# Designing a minibinder for a DUF402 protein

How can a small protein hold a surface where acidic side chains, arginines, aromatic rings and an exposed strand edge lie close together? That is the problem posed by this site on a DUF402 domain-containing protein from Microbacterium. All structures and binding effects described here are computed, and none has been measured.

Target sequence: MPVEASERPPVGTKVEFRWRKWDGSTHWVHECVYLGSDEWGDWFGQRGGWRSDRPGRSVVVVEDNVMLLPPSGDHVLTMNARPHPTRVYIDIAWDARWSGGEPTGIDMDLDVVDQETRGVYIDDEDEWQEHRVLYGYPLDLVEKLEALTADLFAAVTAHEPPYDPATAAHWLARLVDSTGDPATAER

Starting binder, 68 residues: MEYILSEKHLKEAEKIARRFGLKDEDEFGYPFTFKFDPDDPDIDPDVEYTVYVKYDKETDEYEFLVEQ

Predicted complex (target, then binder):
């Protein structure tokens, strides 16, 4: 059913955000919950204590976070609750979208990070250069994603929505409401 | 068994710690599982190691303790 296949699950539905590398190999899988959508795209979240895993790596997330999957499908925004030292972590991506009832995407290596002691920086440029050769990324895609990375760097630096602290605070509150915090659920 | 980590693996451990907020300023904590690449001659690629993290907020530096 095309209409039903395009519909989103109810807010509060647990889903897994599944990453792949360019060659199709499994990358990070984040245990998360669907929070709904706004003009920027679909939002997800993880509570502290939830898991993120990839082959050979298993992590328990410390602080709450929210993730934005934009319609462009070329990056995924993560914003973390305080006192997490990283305010913003953007994964440059390709073909990030809903697929088979779960959010998915191809990790394209480059990251834009806003970290409390370093400020805003671009990460994994060496891995990006290595993988564009190893996997044979198309040149026009490389140029597009490098331009996007620079644009995101500027937007994060300027605190432009949705990369600003107020948007993070809004969706982090939605995460708490959606997951039934015992204190929140009682009163 | 104690660790011998390549510079590549230490860099990846730091990236994981930064991304997921793994830090403890007083002692090694926040363990995560780490399996190393098979091309590290001092590491058994089939073993899952536990990595503990210590973070110095003033220097923005991580230290790692690796255990089997």

The binder lays its first helix across the site and runs its first strand alongside the target's S58. Each step alters the running best, initially this starting design, and is compared with it. Changes always refer to binder residues.

## Step 1

What does I16->E + R18->K + F20->Y + F34->W do? I16 rests on target W28 and R57, R18 hydrogen-bonds to target T86 through a backbone group, F20 nestles among target W28, H30, S52 and V59, and F34 lies against target R57.

Computed binding goes down sharply, and the changes are dropped. No reliable bound arrangement emerges. A carboxylate in place of the greasy I16 may be costly, but no single change can be blamed.

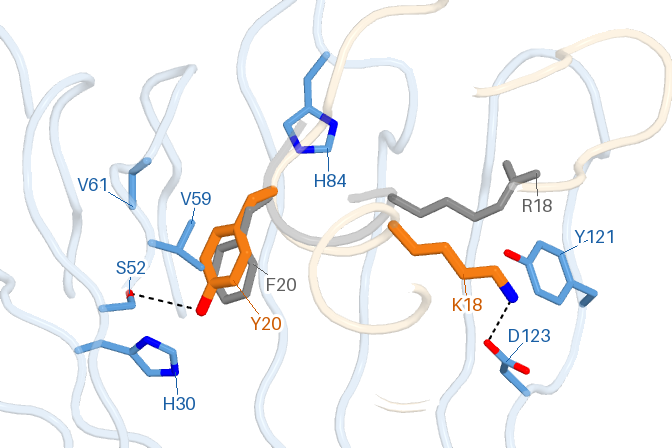
F20->Y and R18->K near target H30, S52, V59, H84 and Y121, with old side chains gray, new ones orange and target residues blue. Throughout, dashed lines are the polar contacts of just the one model drawn; some don't hold up in repeat predictions, and the text doesn't count them.

## Step 2

How does I43->L fare, at a loop position with no lasting target contact?

It is predicted to be advantageous and enters the running best. Leucine makes no lasting contact either, so the interface does not explain the gain; moving the side chain's branch point may suit the binder's own loop.

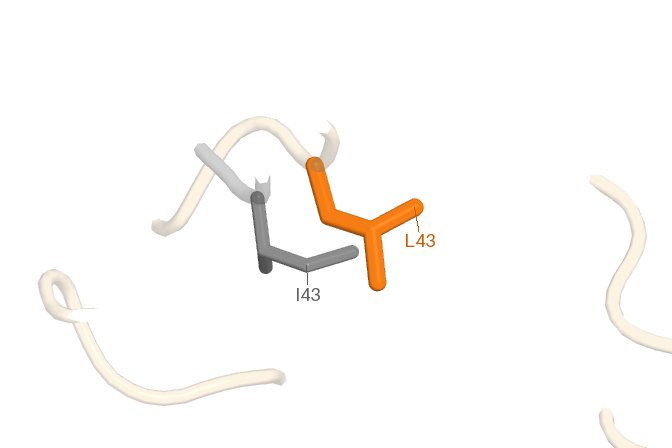
I43->L, with no target residue near enough to draw.

## Step 3

What follows from D60->Q in the third strand, where aspartate leans on target T117?

Computed binding goes down, so D60 stays. Glutamine keeps the contact and adds a hydrogen bond to T117, while binder K23 leaves target P85. Losing a negative charge near target R118 may outweigh the new bond.

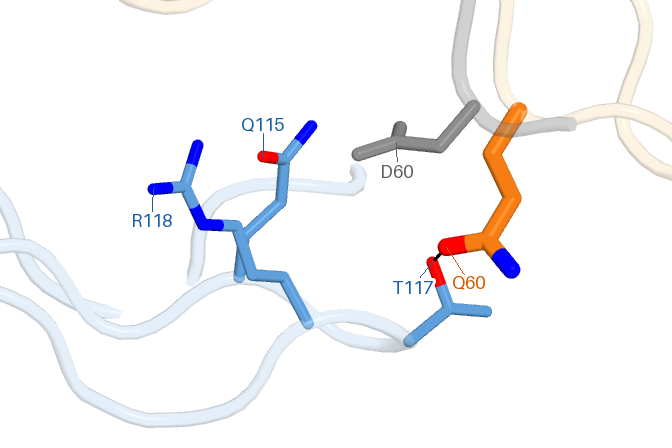
D60->Q beside target Q115, T117 and R118.

## Step 4

What happens with K11->D + G21->L + F32->T + Y55->F? K11 forms a salt bridge with target D126, G21 has a backbone hydrogen bond to target H84, F32 covers target V59, and Y55 grazes target Q115 and T117.

The set is predicted to be severely damaging and is discarded. L21 keeps the backbone bond and F55 reaches target P85, but D11 loses the salt bridge, T32 only brushes V59, and binder L22 slips off V59. Charge reversal and lost nonpolar contact could both contribute.

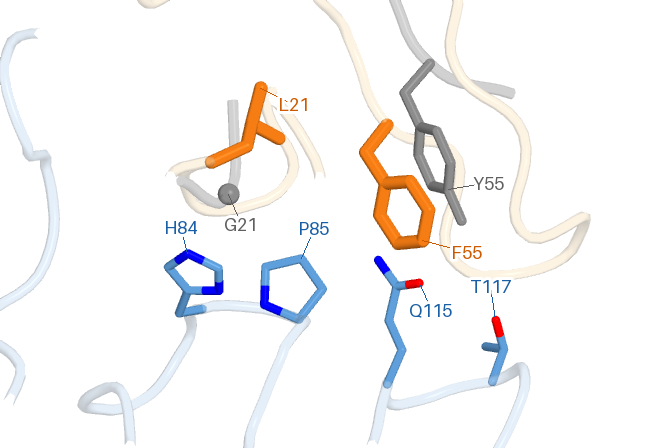
G21->L and Y55->F with target H84, P85, Q115 and T117.

## Step 5

Where does K15->E + G21->E lead? K15 pairs with the target's acidic D111, D124 and E127, while G21, just past the helix, bonds to target H84.

Computed binding drops steeply, and neither change is kept. The binder shifts, with E15 near the like-charged E127. E21 touches H84 and hydrogen-bonds to target T86, while binder R18 loses its own bond there. An acid facing an acidic cluster is a likely cause.

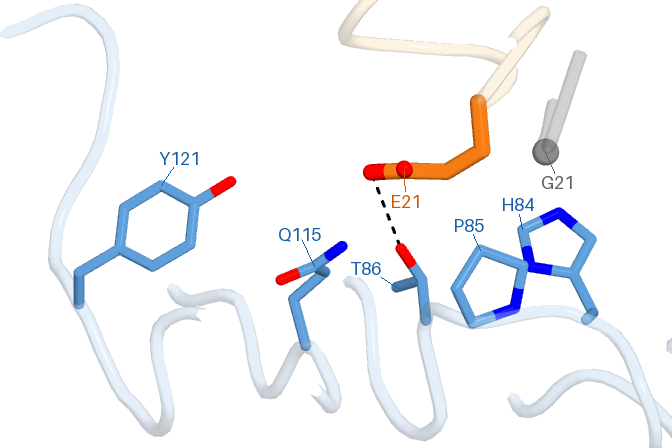
G21->E among target H84, P85 and T86.

## Step 6

What comes of R18->E + F20->Y + K23->F + F34->I? R18 bonds to target T86 and sits near the like-charged target R118. F20 occupies the pocket by target W28 and H30, K23 touches target P85, and F34 meets target R57.

This combination is predicted to be damaging and is set aside. E18 gains a salt bridge to R118 and a hydrogen bond to target Y121, but approaches target D123. Y20 stays in the pocket, F23 touches P85 and target Q115, and I34 retains R57. Perhaps E18 exchanges one repulsion for another, or the pocket disfavors a hydroxyl.

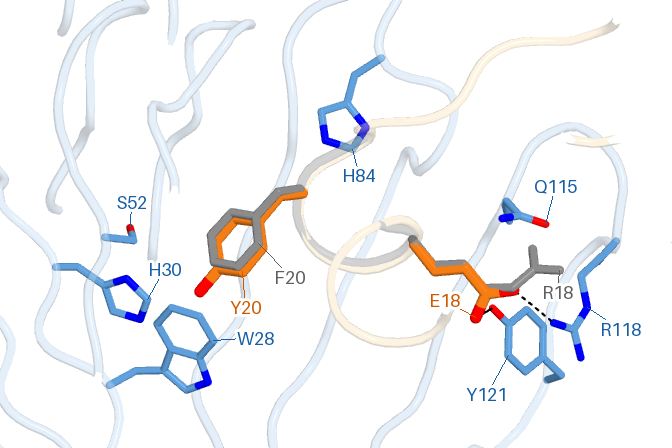
F20->Y and R18->E with target W28, H30, S52, R118 and Y121.

## Step 7

What is the effect of L10->K + K23->F + Y30->E + T33->S? L10, in the helix, has no stable target contact. K23 rests on target P85, Y30 on target V62, and T33 pairs backbone to backbone with target S58.

Computed binding goes up, and all four changes join the running best. The same partners remain, and binder R18 gains a salt bridge to target D123. Phenylalanine may suit the proline ring, and lysine an exposed helix position, but the credit cannot be divided.

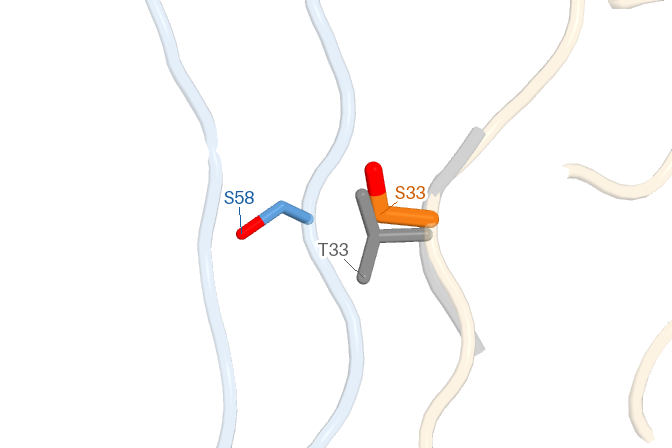
T33->S next to target S58.

## Step 8

How does the design respond to K15->M + F20->W + G21->S + F34->H? K15 faces the target's acidic cluster, F20 sits in the pocket, G21 bonds to target H84, and F34 lies on target R57.

A large fall in computed binding leaves the running best unchanged. M15 merely grazes target D124, W20 extends to target V61, S21 touches H84 without the backbone bond, and H34 hydrogen-bonds to R57. Binder K11 and E12 lose salt bridges to target D126 and R54, respectively. Lost charge pairing, perhaps with crowding in the pocket, plausibly explains the fall.

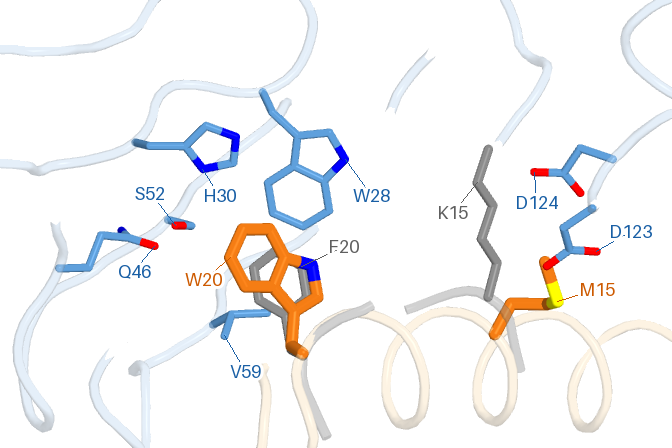
F20->W and K15->M with target W28, H30, S52, V59 and D124.

## Step 9

What about I16->L + K35->F? I16 contacts target W28 and R57, while K35 makes backbone hydrogen bonds with target G56 and R57.

The pair is predicted to be tolerated, but without a gain it is not retained. L16 keeps the same partners. F35 preserves the G56 bond and lies against R57. Leucine is a close match for isoleucine, and main-chain pairing probably asks little of the side chain at 35.

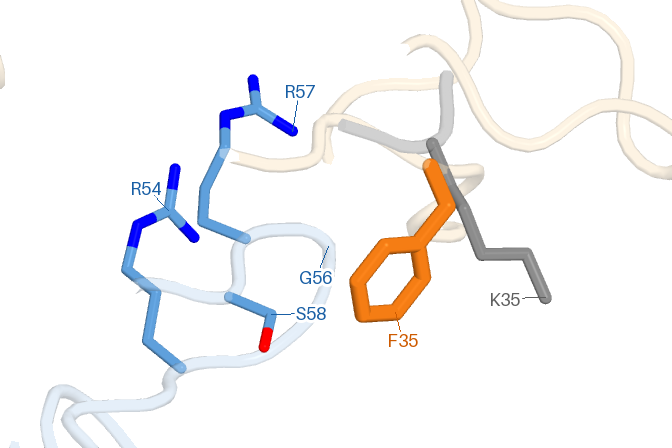
K35->F near target R54, G56, R57 and S58.

## Step 10

What results from E30->R + F32->T, where E30 touches target V62 and F32 covers target V59?

Computed binding stays about level, and the running best stands. R30 loses steady contact, and T32 just skims V62. Backbone pairing with target S58 passes from binder S33 to K35, and binder F36 meets target R57. This rearrangement may compensate for the lost packing.

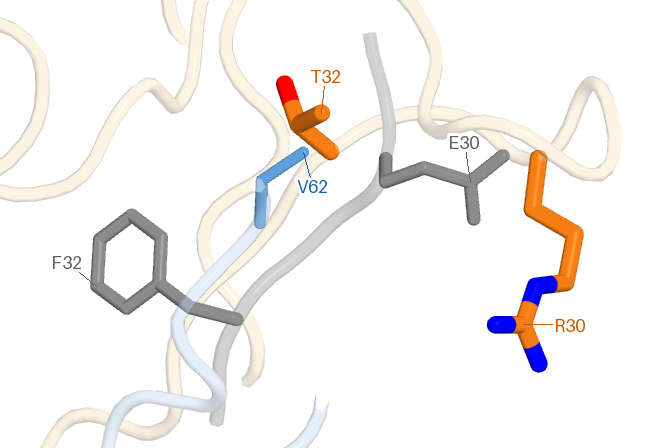
F32->T and E30->R near target V62, with the old binder overlaid on the new pose.

## Step 11

How does K15->I + L22->V play out? K15 makes salt bridges with target D111, D124 and E127, and the loop residue L22 rests on target V59.

Both are left behind, as computed binding goes down. I15 only brushes target Y89, D123 and D124, and the shorter V22 hardly reaches V59. As with glutamate and methionine at 15, losing the positive charge is a likely cost, though thinner packing may add to it.

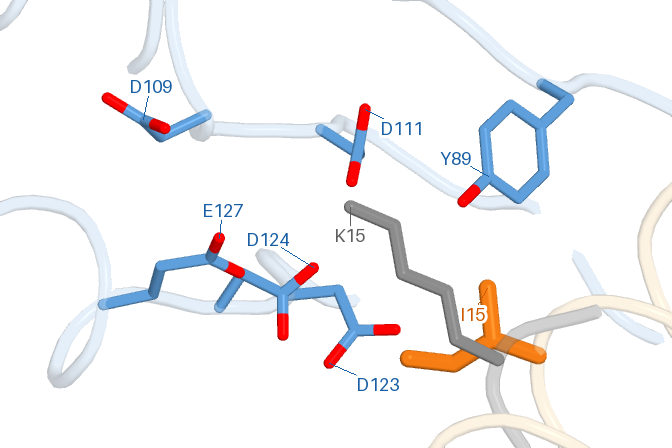
K15->I with target Y89, D111, D123, D124 and E127.

## Step 12

What does F20->R + K57->F bring? F20 fills the pocket lined by target W28, H30, S52 and V59, and the binder's loop residue K57 touches target T117.

The pair is predicted to be heavily damaging and is rejected. R20 hydrogen-bonds to target H30 and Q46 but gives up W28, S52 and V59. F57 meets target P85 and makes a backbone bond with T117. The new polar contacts probably cannot repay the loss of a well-enclosed ring.

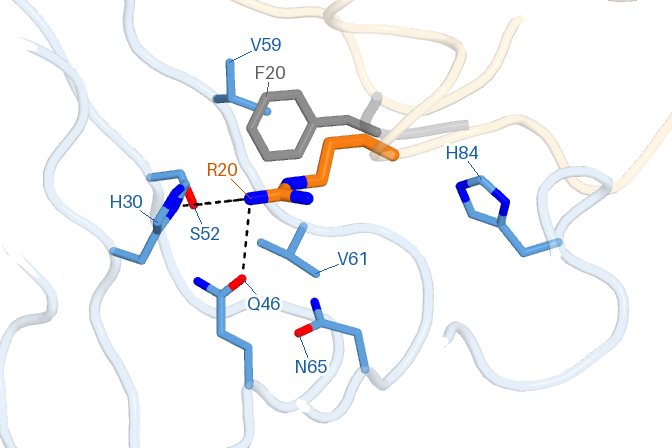
F20->R among target H30, Q46, S52, V59 and V61.

## Step 13

How do the helix changes H9->S + A13->L turn out? H9 grazes target R57, and A13 has no persistent target contact.

They are predicted to be advantageous, and both are carried forward. Neither new residue holds a steady contact, so the interface offers no explanation. Leucine might seat the helix more firmly against the rest of the binder.

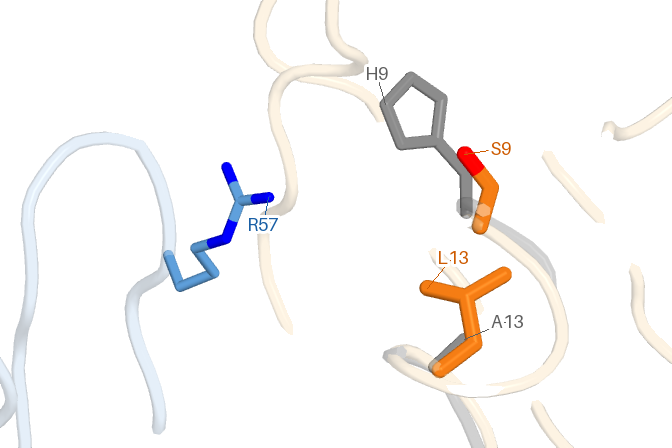
H9->S and A13->L near target R57.

## Step 14

What does I4->K do in the opening loop, where isoleucine makes no lasting target contact?

Computed binding is essentially unchanged, and I4 remains. Lysine also stays clear of the target, which likely explains why the added charge matters little.

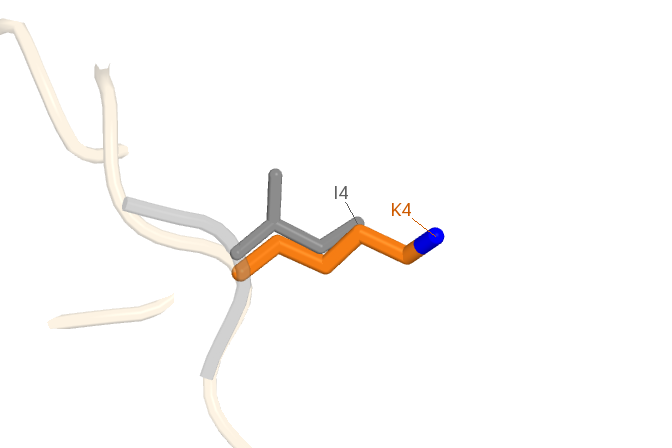
I4->K, with no target residue in drawing range.

## Step 15

What follows E12->Y + F20->N + E30->H + F34->L? E12 forms salt bridges with target R54 and R57, F20 occupies the pocket, E30 touches target V62, and F34 rests on target R57.

Computed binding goes down by a wide margin, and the set is abandoned. The binder finds no dependable placement. Small, polar asparagine seems a poor filler for the pocket, although the other changes may share the blame.

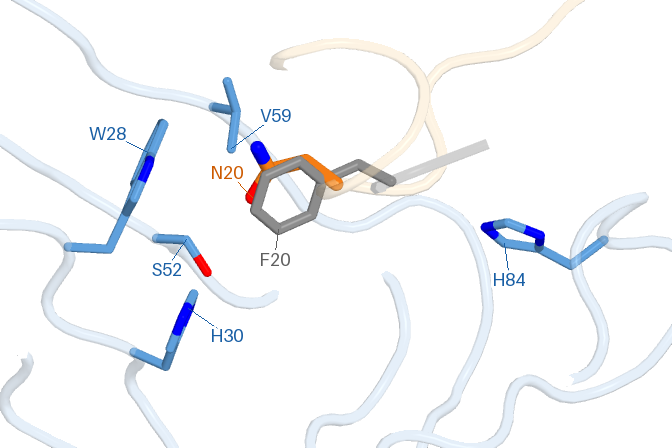
F20->N with target W28, H30, S52, V59 and H84.

## Step 16

How does E12->L + S33->A + F34->Y + Y62->M compare? E12 pairs with target R54 and R57, S33 with the backbone of target S58, F34 lies on R57, and binder Y62 brushes target Q115.

The group is predicted to be tolerated but is not adopted. L12 loses the salt bridges and M62 has no steady contact, while A33 keeps the backbone pairing and Y34 stays on R57. The E12 salt bridges therefore appear dispensable in this setting.

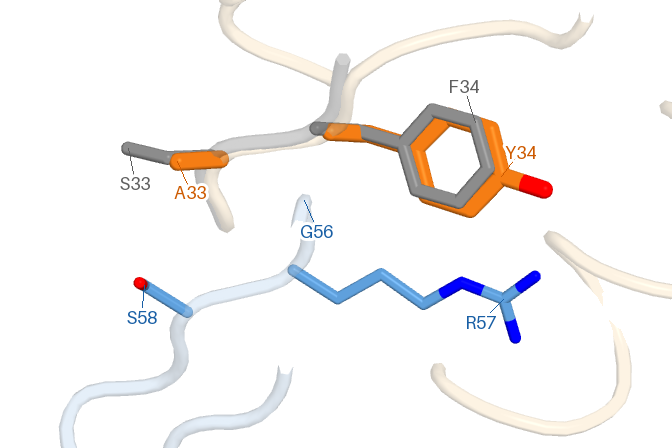
S33->A and F34->Y beside target G56, R57 and S58.

## Step 17

What happens with P41->E, where the loop proline has no sustained target contact?

Computed binding holds steady, so P41 is kept. Glutamate finds no partner either, suggesting that this position has little say at the interface.

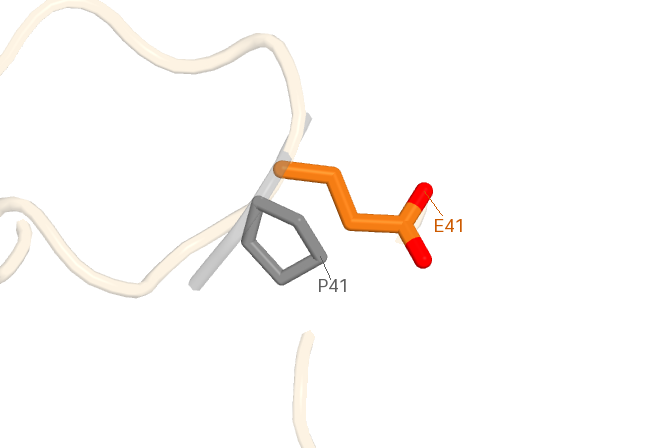
P41->E, with no target residue close enough to show.

## Step 18

What is the effect of D42->E, in the same loop and likewise without steady target contact?

The change is predicted to be neutral, and D42 stays. Glutamate preserves the charge and engages nothing on the target, so its extra length probably matters little.

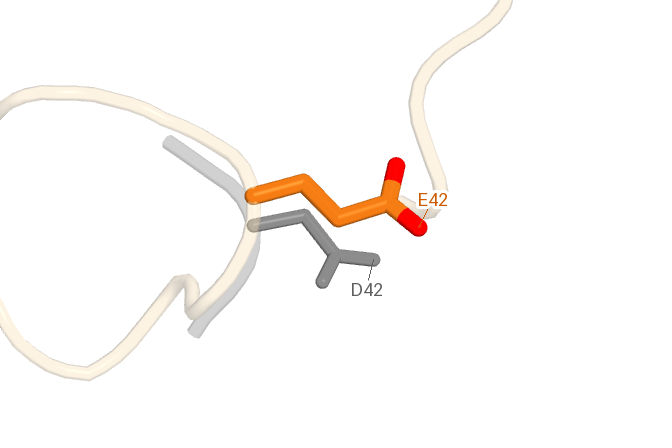
D42->E, with no target residue nearby to draw.

## The overall best design

The best design comes from step 13 and carries H9->S + L10->K + A13->L + K23->F + Y30->E + T33->S + I43->L. Its computed binding is far better than the starting design's, and its interface is modelled with confidence.

Final sequence: MEYILSEKSKKELEKIARRFGLFDEDEFGEPFSFKFDPDDPDLDPDVEYTVYVKYDKETDEYEFLVEQ

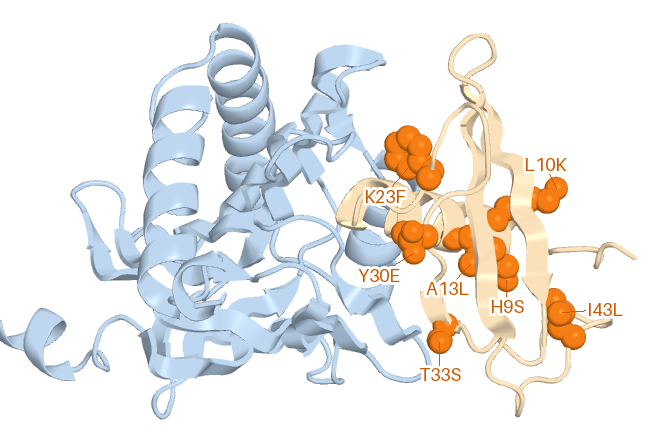
The final complex, with the target pale blue, the binder pale orange and side chains that differ from the start as orange spheres.

## What this target wants

The predictions favor a helix with phenylalanine at 20, among target W28, H30, S52 and V59, and lysine at 15, facing target D111 and D124. Glycine at 21 supplies a backbone bond to target H84. Every design replacing one of these loses computed binding, though always with other changes present. Polar or larger residues at 20, loss of charge at 15 and side chains at 21 are best avoided.

Around that center, the favored design pairs binder K11, R18, R19 and D60 with target D126, D123, D91 and R118, respectively. Glutamine at 60 is predicted to be damaging even alone. Nonpolar binder residues cover target W28 (isoleucine or leucine at 16), V59 (L22) and P85 (F23).

Binder positions 33 and 35 pair with the target's backbone at S58 and G56 and accept some side-chain variety, while phenylalanine or tyrosine at 34 lies on target R57. Positions 12, 30 and 32 appear more forgiving. Finally, the predictions favor leucine at 43 and the S9 and L13 pair, although none of these steadily touches the target.